# Substitutions in an antibody Fv modelled against a NIPSNAP domain-containing protein

The starting design is an antibody Fv that sits across several loops of a NIPSNAP domain-containing protein and the helices and strands beside them. All structures and effects on binding described here are computed, and none is measured.

Target: MRPPHRLSRGILVDAISQLRMYTIQEGKMAEWLDGWTRGVLPLRRKFGFRIDGAWIVPDGNRFIWILSYDGPDGFEARDAAYYDSPDRKSMTPDPGPLIEKSENWFVTAAIKNPRVE

Starting design: VH: QVQLQQSGPRLVRPSQTLSLTCAISGDSVSNTRSTWSWIRQSPSRGLEWLGRTFYNRRWFNDYAVSVKSRITVNPDTSRNQFTLQLNSVTPEDTALYYCARRYSVEVGGTLEKEYYWGQGTLVTVSS VL: QSALTQPASVSGSPGQSITISCTGTSSNIGLYNSVNWYQQHPDKAPKVLLYENSKRPSGVSSRFSGSKSGNTASLTISGLQAEDQADYHCSSATSNSTLVFGGGTKLTVL

Backbone model:
């Protein structure tokens, strides 16, 4: 089921958010963080993703992050474009092999803040 | 069931290269869920992890700092085995050498680990 | 030279609980939840009792439990039995993509 998307009239449009949880290969968390921070993070931003947060979970050697996208082509199409891009394909080192297991969920906000948007 | 069969010389002269083989049955050395390690044990120094090799889209090698300048761990997919080479040995390299497998398996949505160690090979470094 | 510190020996009586400590640094035990515990009987290869600090492989008794606080991991054996007399080792991943062992602990069951 695709995440909901509010109709826009040039005002605020809700982003589509995905939580990603990775189990990192034993002893590779430092190498993962280096590659993610210097390569993945800036390239995701270049592709229009917002990074809502990133956390290390020591139990099980895990890394959690949330990324969001509100562009007209949709999250899934933009994610595919990211992986198909020359910059992602040439990323050195390739971060993929450092992930032992990957789990993803689309998420929606459970709490709303009275903030200026 | 996975089995690890070790082979190699039991006596090596100082300054030579120690070479050991760990033959695998019941798994592939290139299985992306498996990690292959060499560990040694001596009365004076206990257990020492020497290094590992594993395959995930490419081959990885990690080596203990104490032996990094002298060690090579090589996978051999055609013979389904992996080898230890330790150069320039001294009598302090006398030890019982083990190969070992760590396997990651999904069971009921969780990632569990299974371990198997070979029988061990006592290698003496002496004139 | 062991990167992780264990007591050289520990003893207990049948039915008691005993705890073996394993102390490292912020670059190994303190950084990762990757402590393994091993039991080794004379003339046998080590057997993994616990991995990732506290998880038991299939077939390992629930009498073996593990925990970590700061840079120190602990193995607890409850209901001590004569068959528990063995050497016990710990290991941890490091920030350098390596693995290090403790010096080992000889458990004597009195």
């Amino acid at each position: 089921m695709r995440p909901p998307h509010r109709l826009s009239r040039g005002i605020l449009v809700d982003a589509i958010s995905q939580l990603r949880m990775y189990t990192i290969q034993e002893g590779k968390m430092a190498e993962w963080l280096d590659g993610w921070t210097r390569g993945v993070l800036p390239l995701r931003r270049k592709f229009g993703f917002r990074i809502d947060g990133a956390w290390i979970v020591p139990d099980g050697n895990r890394f959690i992050w949330i990324l969001s996208y509100d562009g007209p082509d949709g999250f899934e199409a933009r994610d595919a474009a990211y992986y198909d891009s020359p910059d992602r394909k040439s990323m050195t080192p390739d971060p993929g092999p450092l992930i032992e297991k990957s789990e993803n969920w689309f998420v929606t906000a459970a709490i709303k803040n009275p903030r200026v948007e | 069931q996975v089995q690890l069969q070790q082979s190699g010389p039991r006596l090596v002269r100082p300054s030579q290269t120690l070479s050991l083989t760990c033959a695998i049955s019941g798994d592939s050395v290139s299985n992306t869920r498996s990690t292959w390690s060499w560990i040694r044990q001596s009365p004076s120094r206990g257990l020492e992890w020497l290094g590992r090799t594993f395959y995930n889209r490419r081959w990885f090698n990690d080596y203990a700092v104490s032996v990094k300048s002298r060690i090579t761990v090589n996978p051999d997919t055609s013979r389904n085995q992996f080898t230890l080479q330790l150069n320039s040995v001294t009598p302090e390299d006398t030890a019982l050498y083990y190969c070992a497998r760590r396997y990651s398996v999904e069971v009921g949505g969780t990632l569990e680990k299974e371990y198997y160690w070979g029988q061990g090979t006592l290698v003496t470094v002496s004139s | 030279q062991s990167a992780l510190t264990q007591p050289a020996s520990v003893s207990g009586s049948p039915g008691q609980s005993i705890t073996i400590s394993c102390t490292g640094t912020s670059s190994n035990i303190g950084l990762y939840n990757s402590v393994n515990w091993y039991q080794q009987h004379p003339d046998k290869a080590p057997k993994v009792l616990l991995y990732e600090n506290s998880k038991r492989p299939s077939g390992v008794s629930s009498r073996f439990s593990g925990s970590k606080s700061g840079n120190t991991a602990s193995l607890t054996i409850s209901g001590l039995q004569a068959e528990d007399q063995a050497d016990y080792h710990c290991s941890s991943a490091t920030s350098n993509s390596t693995l290090v062992f403790g010096g080992g602990t000889k458990l004597t069951v009195l």

Binder residues carry a VH or VL prefix and target residues have none. Numbering runs sequentially along each chain and follows no antibody scheme.

CDR-H3 meets the oppositely charged strand residues E100 and K101, while CDR-H2 covers Q25, K28 and P97. The framework residue VH D62 forms a salt bridge with K28, and the light chain reaches G27, K28, M29 and P58. This is the first working design.

## 1. VH S104T

VH S104 in CDR-H3 hydrogen-bonds to E100, and threonine adds a methyl group beside its hydroxyl. The substitution is predicted to weaken binding and is dropped. The threonine cannot be placed reliably, so crowding near E100 is only a possible explanation.

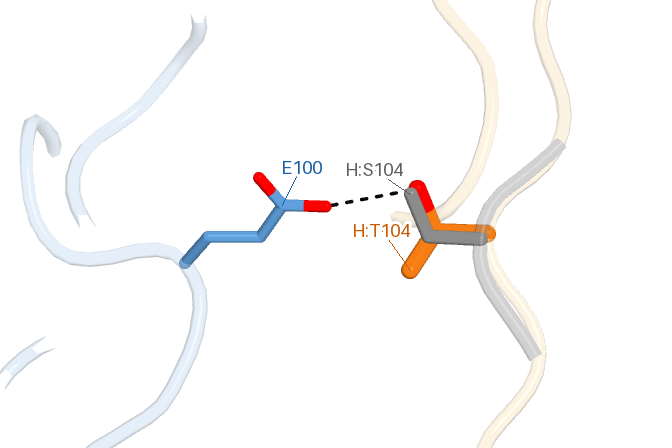
VH S104T beside target E100, with the old side chain in gray, the new one in orange and the target in blue. Only one of the repeated predictions is pictured each time, with dashes for its possible hydrogen bonds; some don't hold up in repeat predictions, and the text doesn't count them.

## 2. VH E106D

VH E106 in CDR-H3 lies against K101 and forms a salt bridge with it. Shortening it to aspartate leaves the prediction about level, and glutamate stays. Aspartate loses the packing but keeps the salt bridge, which suggests that charge matters more here than length.

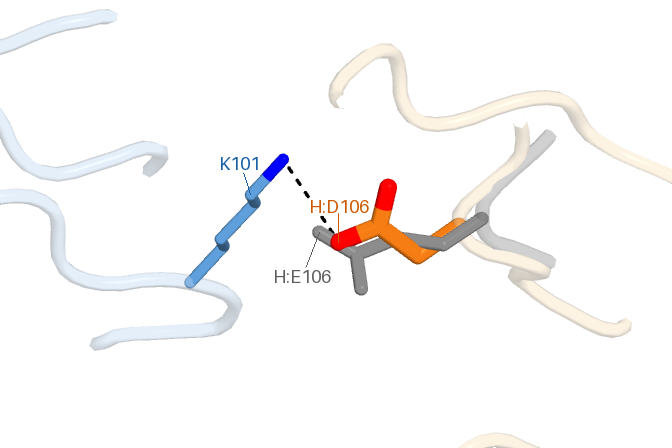
VH E106D beside target K101.

## 3. VH F60I

Isoleucine replaces VH F60, whose ring rests on P97 from CDR-H2. The variant comes out ahead in the prediction and becomes the working design. Isoleucine still covers P97. Elsewhere, VL Y32 gains contact with I56, and VH R52 loses its hydrogen bond to the E26 backbone. A smaller nonpolar group may fit the proline more comfortably, though the contacts do not settle the cause.

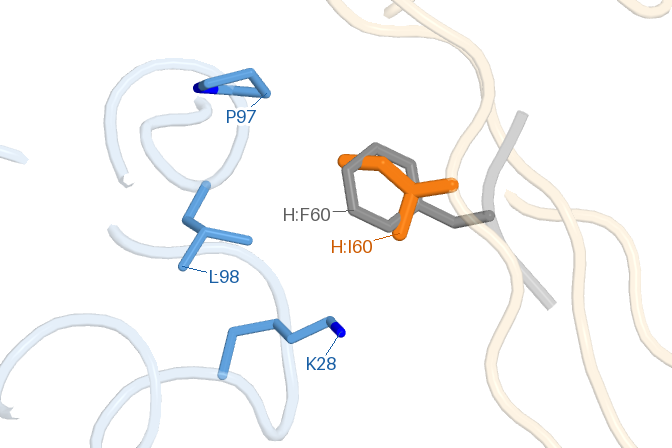
VH F60I with target K28, P97 and L98.

## 4. VH N56L

In the working design, VH N56 of CDR-H2 touches P97 and hydrogen-bonds to the backbone of P97 and I99. Leucine, similar in size but nonpolar, scores far below it and is rejected. Its modelled position is uncertain. A leucine side chain cannot form hydrogen bonds, so it probably leaves these backbone groups without a partner.

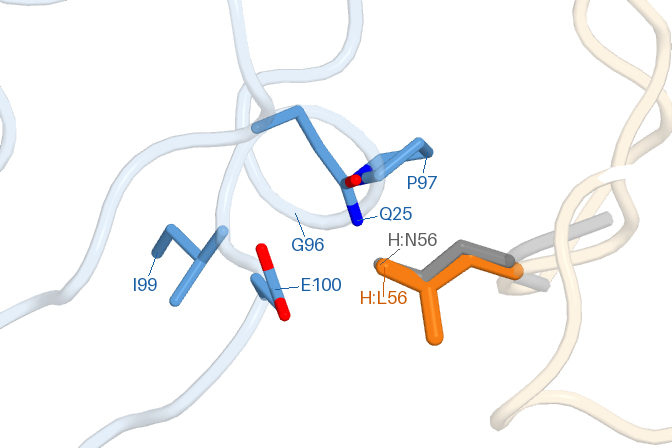
VH N56L with target Q25, P97 and I99.

## 5. VL K55S

This trial puts serine in place of VL K55, a CDR-L2 residue that forms a salt bridge with D59. Predicted binding weakens, so lysine is retained. Serine makes no lasting contact with the target. VH R52 regains its bond to the E26 backbone, while VH R102 loses one to Q25. The missing charge pair is the likeliest cost.

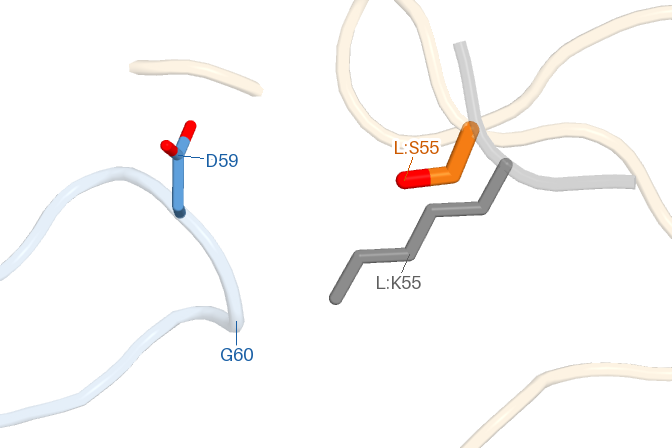
VL K55S with target D59 and G60.

## 6. VL Y32N

VL Y32 in CDR-L1, which lies against M29 and I56, is changed to asparagine. The substitution is predicted to strengthen binding and is carried forward. Asparagine keeps the I56 contact and gives up M29. Hydrogen bonds appear from VH R52 to the E26 backbone, from VL N36 to E26 and from VL E52 to N61, although VH R102 loses its bond to Q25. VH D62 also no longer sits near the like-charged E31. Removing the bulky ring may let the whole Fv settle more favorably.

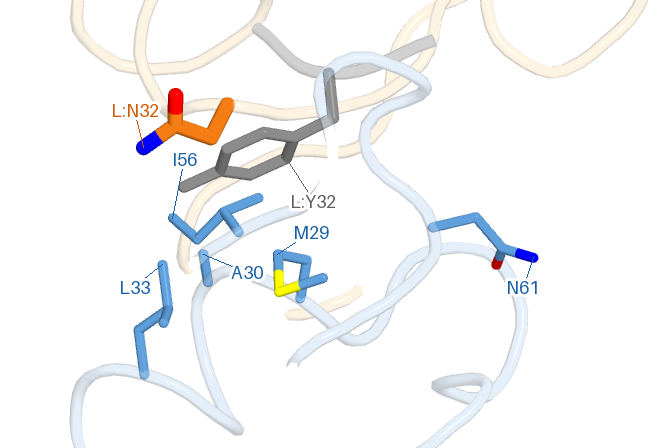
VL Y32N with target M29, L33, I56 and N61.

## 7. VL K55N

VL K55 now packs against D59 as well as pairing with its charge, and it lies near the positive R62. With asparagine here, the variant comes out behind in the prediction and is set aside. The new side chain has no stable target contact, and VL E52 no longer rests on N61 or lies near D59. As with serine, losing the salt bridge appears to outweigh any relief from like charges.

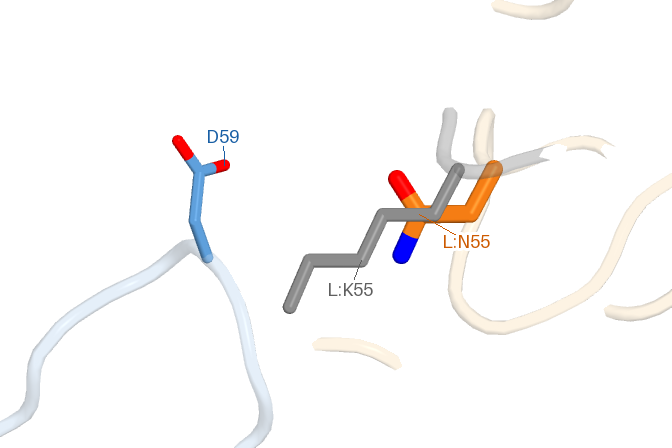
VL K55N beside target D59.

## 8. VL A93W

VL A93 in CDR-L3 touches G27, and tryptophan replaces its methyl group with a much larger side chain. The variant scores above the working design and takes its place. Tryptophan spans both E26 and G27. Hydrogen bonds form from VH R102 to Q25 and from VL S97 to the G27 backbone, while VL N32 shifts from I56 to L33 and VL N36 loses its bond to E26. Because glycine has no side chain, this loop plausibly offers room for a flat ring.

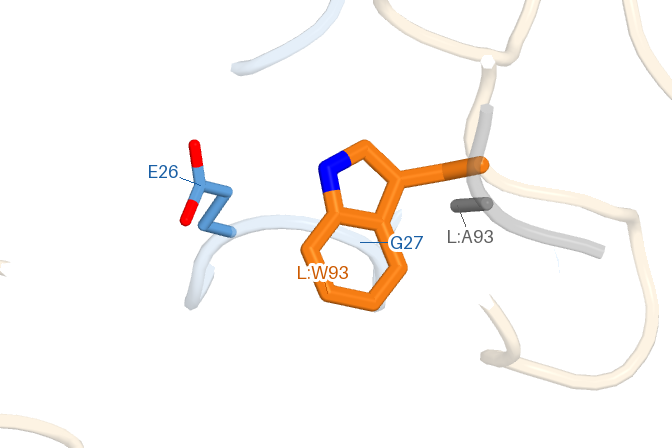
VL A93W with target E26 and G27.

## 9. VH L111H

Histidine replaces VH L111, a CDR-H3 residue nestled against T23, E100 and K101. The change is predicted to weaken binding, and leucine stays. Histidine touches only K101. The hydrogen bond from VH R33 to the E100 backbone disappears, as do the bond from the VH G109 backbone to K101 and the contact of VH F54 with K28. A rigid, polar ring probably fits the aliphatic parts of this patch less well.

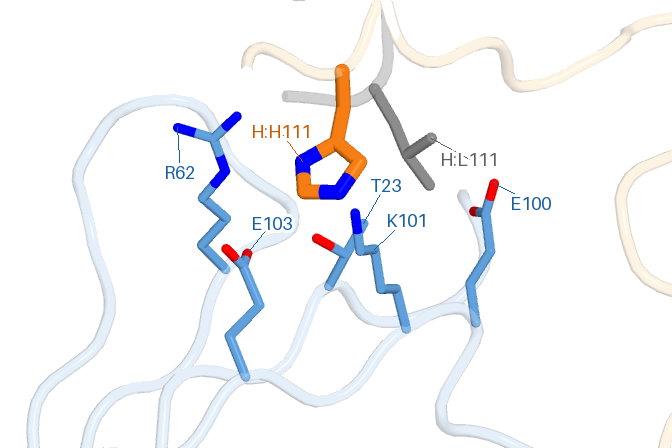
VH L111H with target T23, E100 and K101.

## 10. VH K113R

VH K113 in CDR-H3 only grazes E100 in the working design. Arginine scores about the same and is not adopted. It forms a salt bridge with E100, and VL W93 gains a hydrogen bond to E26. However, VH Y115 loses its bond to E26, VH F54 leaves K28 and VL N32 leaves L33, so the gains and losses may cancel.

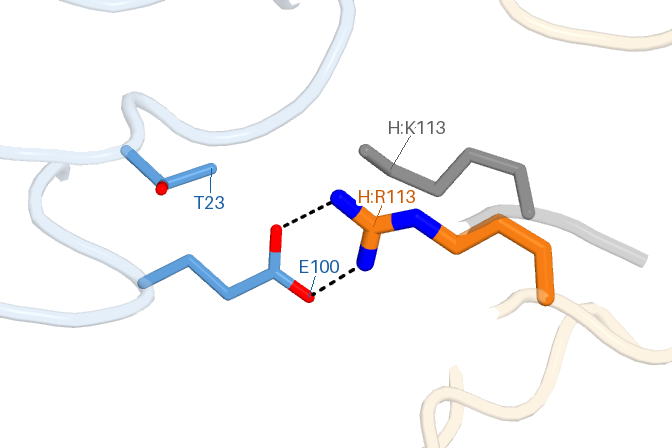
VH K113R with target T23 and E100.

## 11. VH E106S

VH E106, still packed against K101 and paired with its charge, is changed to serine. The variant scores below the working design and is dropped. Serine offers K101 only a hydrogen bond. VL N32 regains I56, but contacts are lost from VH F54 to K28 and from VH R102 and VH Y115 to E26. Taken with the aspartate result, this points to a preference for negative charge opposite K101.

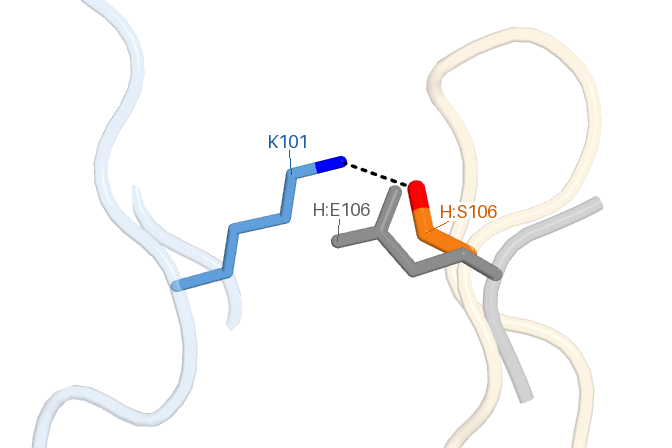
VH E106S beside target K101.

## 12. VH N56S

Serine is tried at VH N56, which hydrogen-bonds to the backbone of P97 and I99. Predicted binding is essentially unchanged, and asparagine remains. Serine keeps the packing and backbone bond at P97 and bonds to Q25 in place of I99, while VH F54 loses K28 and VH R102 loses Q25. The contrast with leucine suggests that the site needs a compact side chain able to form hydrogen bonds.

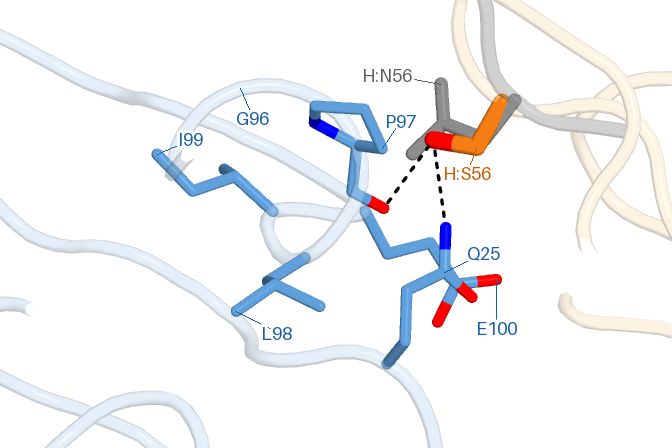
VH N56S with target Q25, P97 and I99.

## 13. VL N36I

VL N36 in CDR-L1, now in only marginal contact with E26, becomes isoleucine. The variant comes out even in the prediction and is not kept. Isoleucine is just as peripheral to E26, so polarity here seems to contribute little.

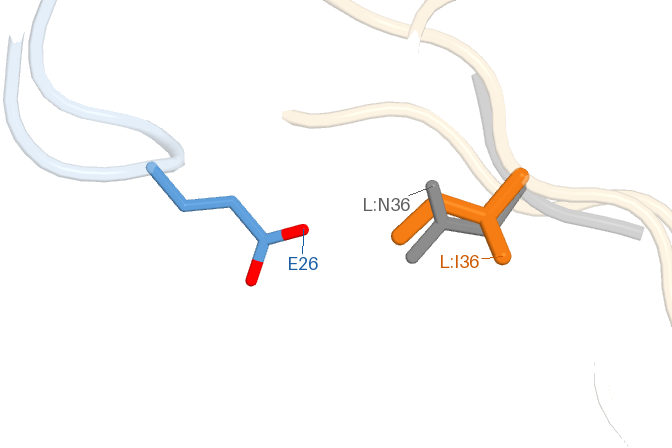
VL N36I beside target E26.

## 14. VL S34H

VL S34 in CDR-L1 hydrogen-bonds to the D59 backbone. Substituting histidine makes no clear difference to predicted binding, so serine stays. Histidine trades that bond for packing against N61. VL E52 gains packing and a backbone hydrogen bond at G60, and VL N32 loses L33. The two arrangements appear to be of similar value.

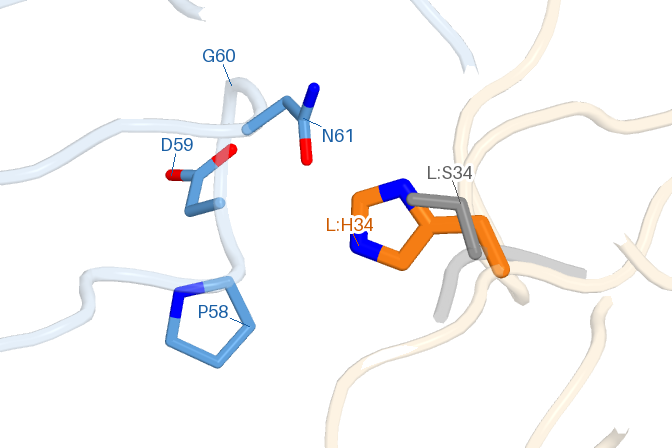
VL S34H with target D59, G60 and N61.

## 15. VH G109D

VH G109 in CDR-H3 bonds to K101 through its backbone, and aspartate adds a charged side chain. The variant scores level with the working design, which stands. The backbone bond is lost, and aspartate only brushes R62, K101 and E103. The contacts do not show what offsets the loss.

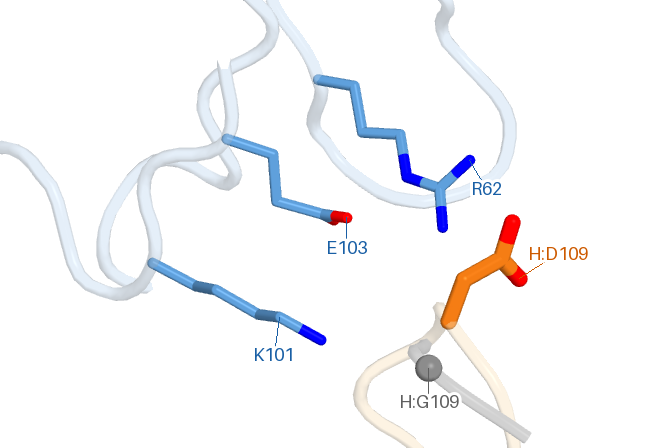
VH G109D with target R62, K101 and E103.

## 16. VH T32E

Glutamate replaces VH T32, a CDR-H1 residue that scarcely reaches E100. The prediction hardly moves, and threonine is retained. Glutamate also stays at the fringe of E100, while VH F54 loses contact with K28. The added charge is probably too distant to repel E100 much.

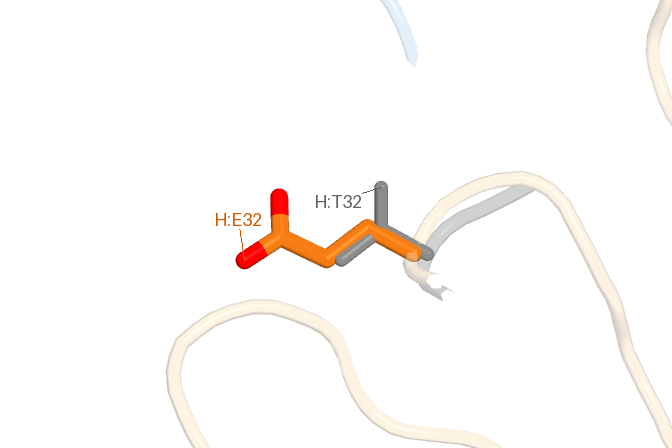
VH T32E, with no target residue near enough to be drawn.

## 17. VL E52N

VL E52 in CDR-L2 packs against and hydrogen-bonds to N61, but also lies near the like-charged D59. Asparagine scores about the same, leaving the working design unchanged. It makes only glancing contact with D59 and N61, so reduced repulsion may balance the lost interactions.

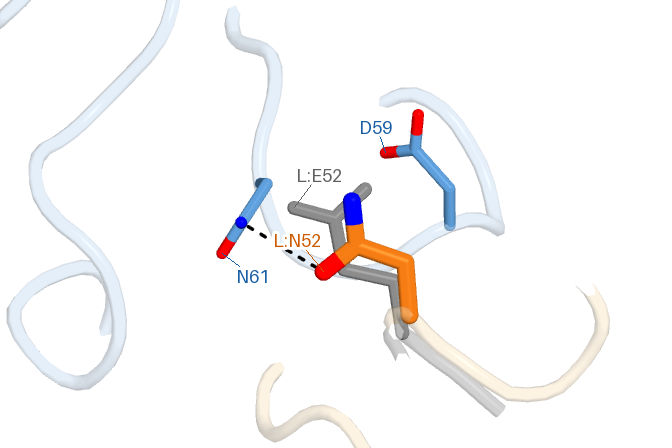
VL E52N with target D59 and N61.

## The best design and what the target favors

The best design of the series carries VH F60I, VL Y32N and VL A93W. It scores far above the starting design, and its interface is predicted with confidence.

Final design: VH: QVQLQQSGPRLVRPSQTLSLTCAISGDSVSNTRSTWSWIRQSPSRGLEWLGRTFYNRRWINDYAVSVKSRITVNPDTSRNQFTLQLNSVTPEDTALYYCARRYSVEVGGTLEKEYYWGQGTLVTVSS VL: QSALTQPASVSGSPGQSITISCTGTSSNIGLNNSVNWYQQHPDKAPKVLLYENSKRPSGVSSRFSGSKSGNTASLTISGLQAEDQADYHCSSWTSNSTLVFGGGTKLTVL

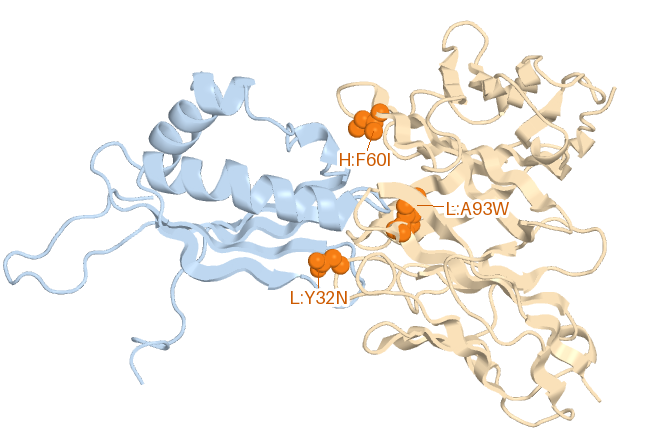
The final complex, with the target in pale blue, the binder in pale orange and the side chains that differ from the start as orange spheres.

The predictions favor a binder that answers the target's charges, with an acidic residue at VH 106 for K101 and lysine at VL 55 for D59. Salt bridges from VH D62 to K28 and from VH R102 to E26 and E100 also support the modelled interface, though neither position is varied. Compact hydrogen-bonding residues are preferred at VH 56, where asparagine or serine meets the P97 backbone, and at VH 104, where serine meets E100.

For packing, the predictions favor isoleucine at VH 60 against P97, leucine at VH 111 against T23, E100 and K101, and tryptophan at VL 93 over E26 and G27. The best size depends on the site, since asparagine is preferred to tyrosine at VL 32. The substitutions tried at VH 32, 109 and 113 and at VL 34, 36 and 52 make little predicted difference, even where they add a salt bridge.

The changes to avoid, according to the predictions, are short neutral residues at VH 106 or VL 55, threonine at VH 104, histidine at VH 111 and, above all, a nonpolar side chain such as leucine at VH 56.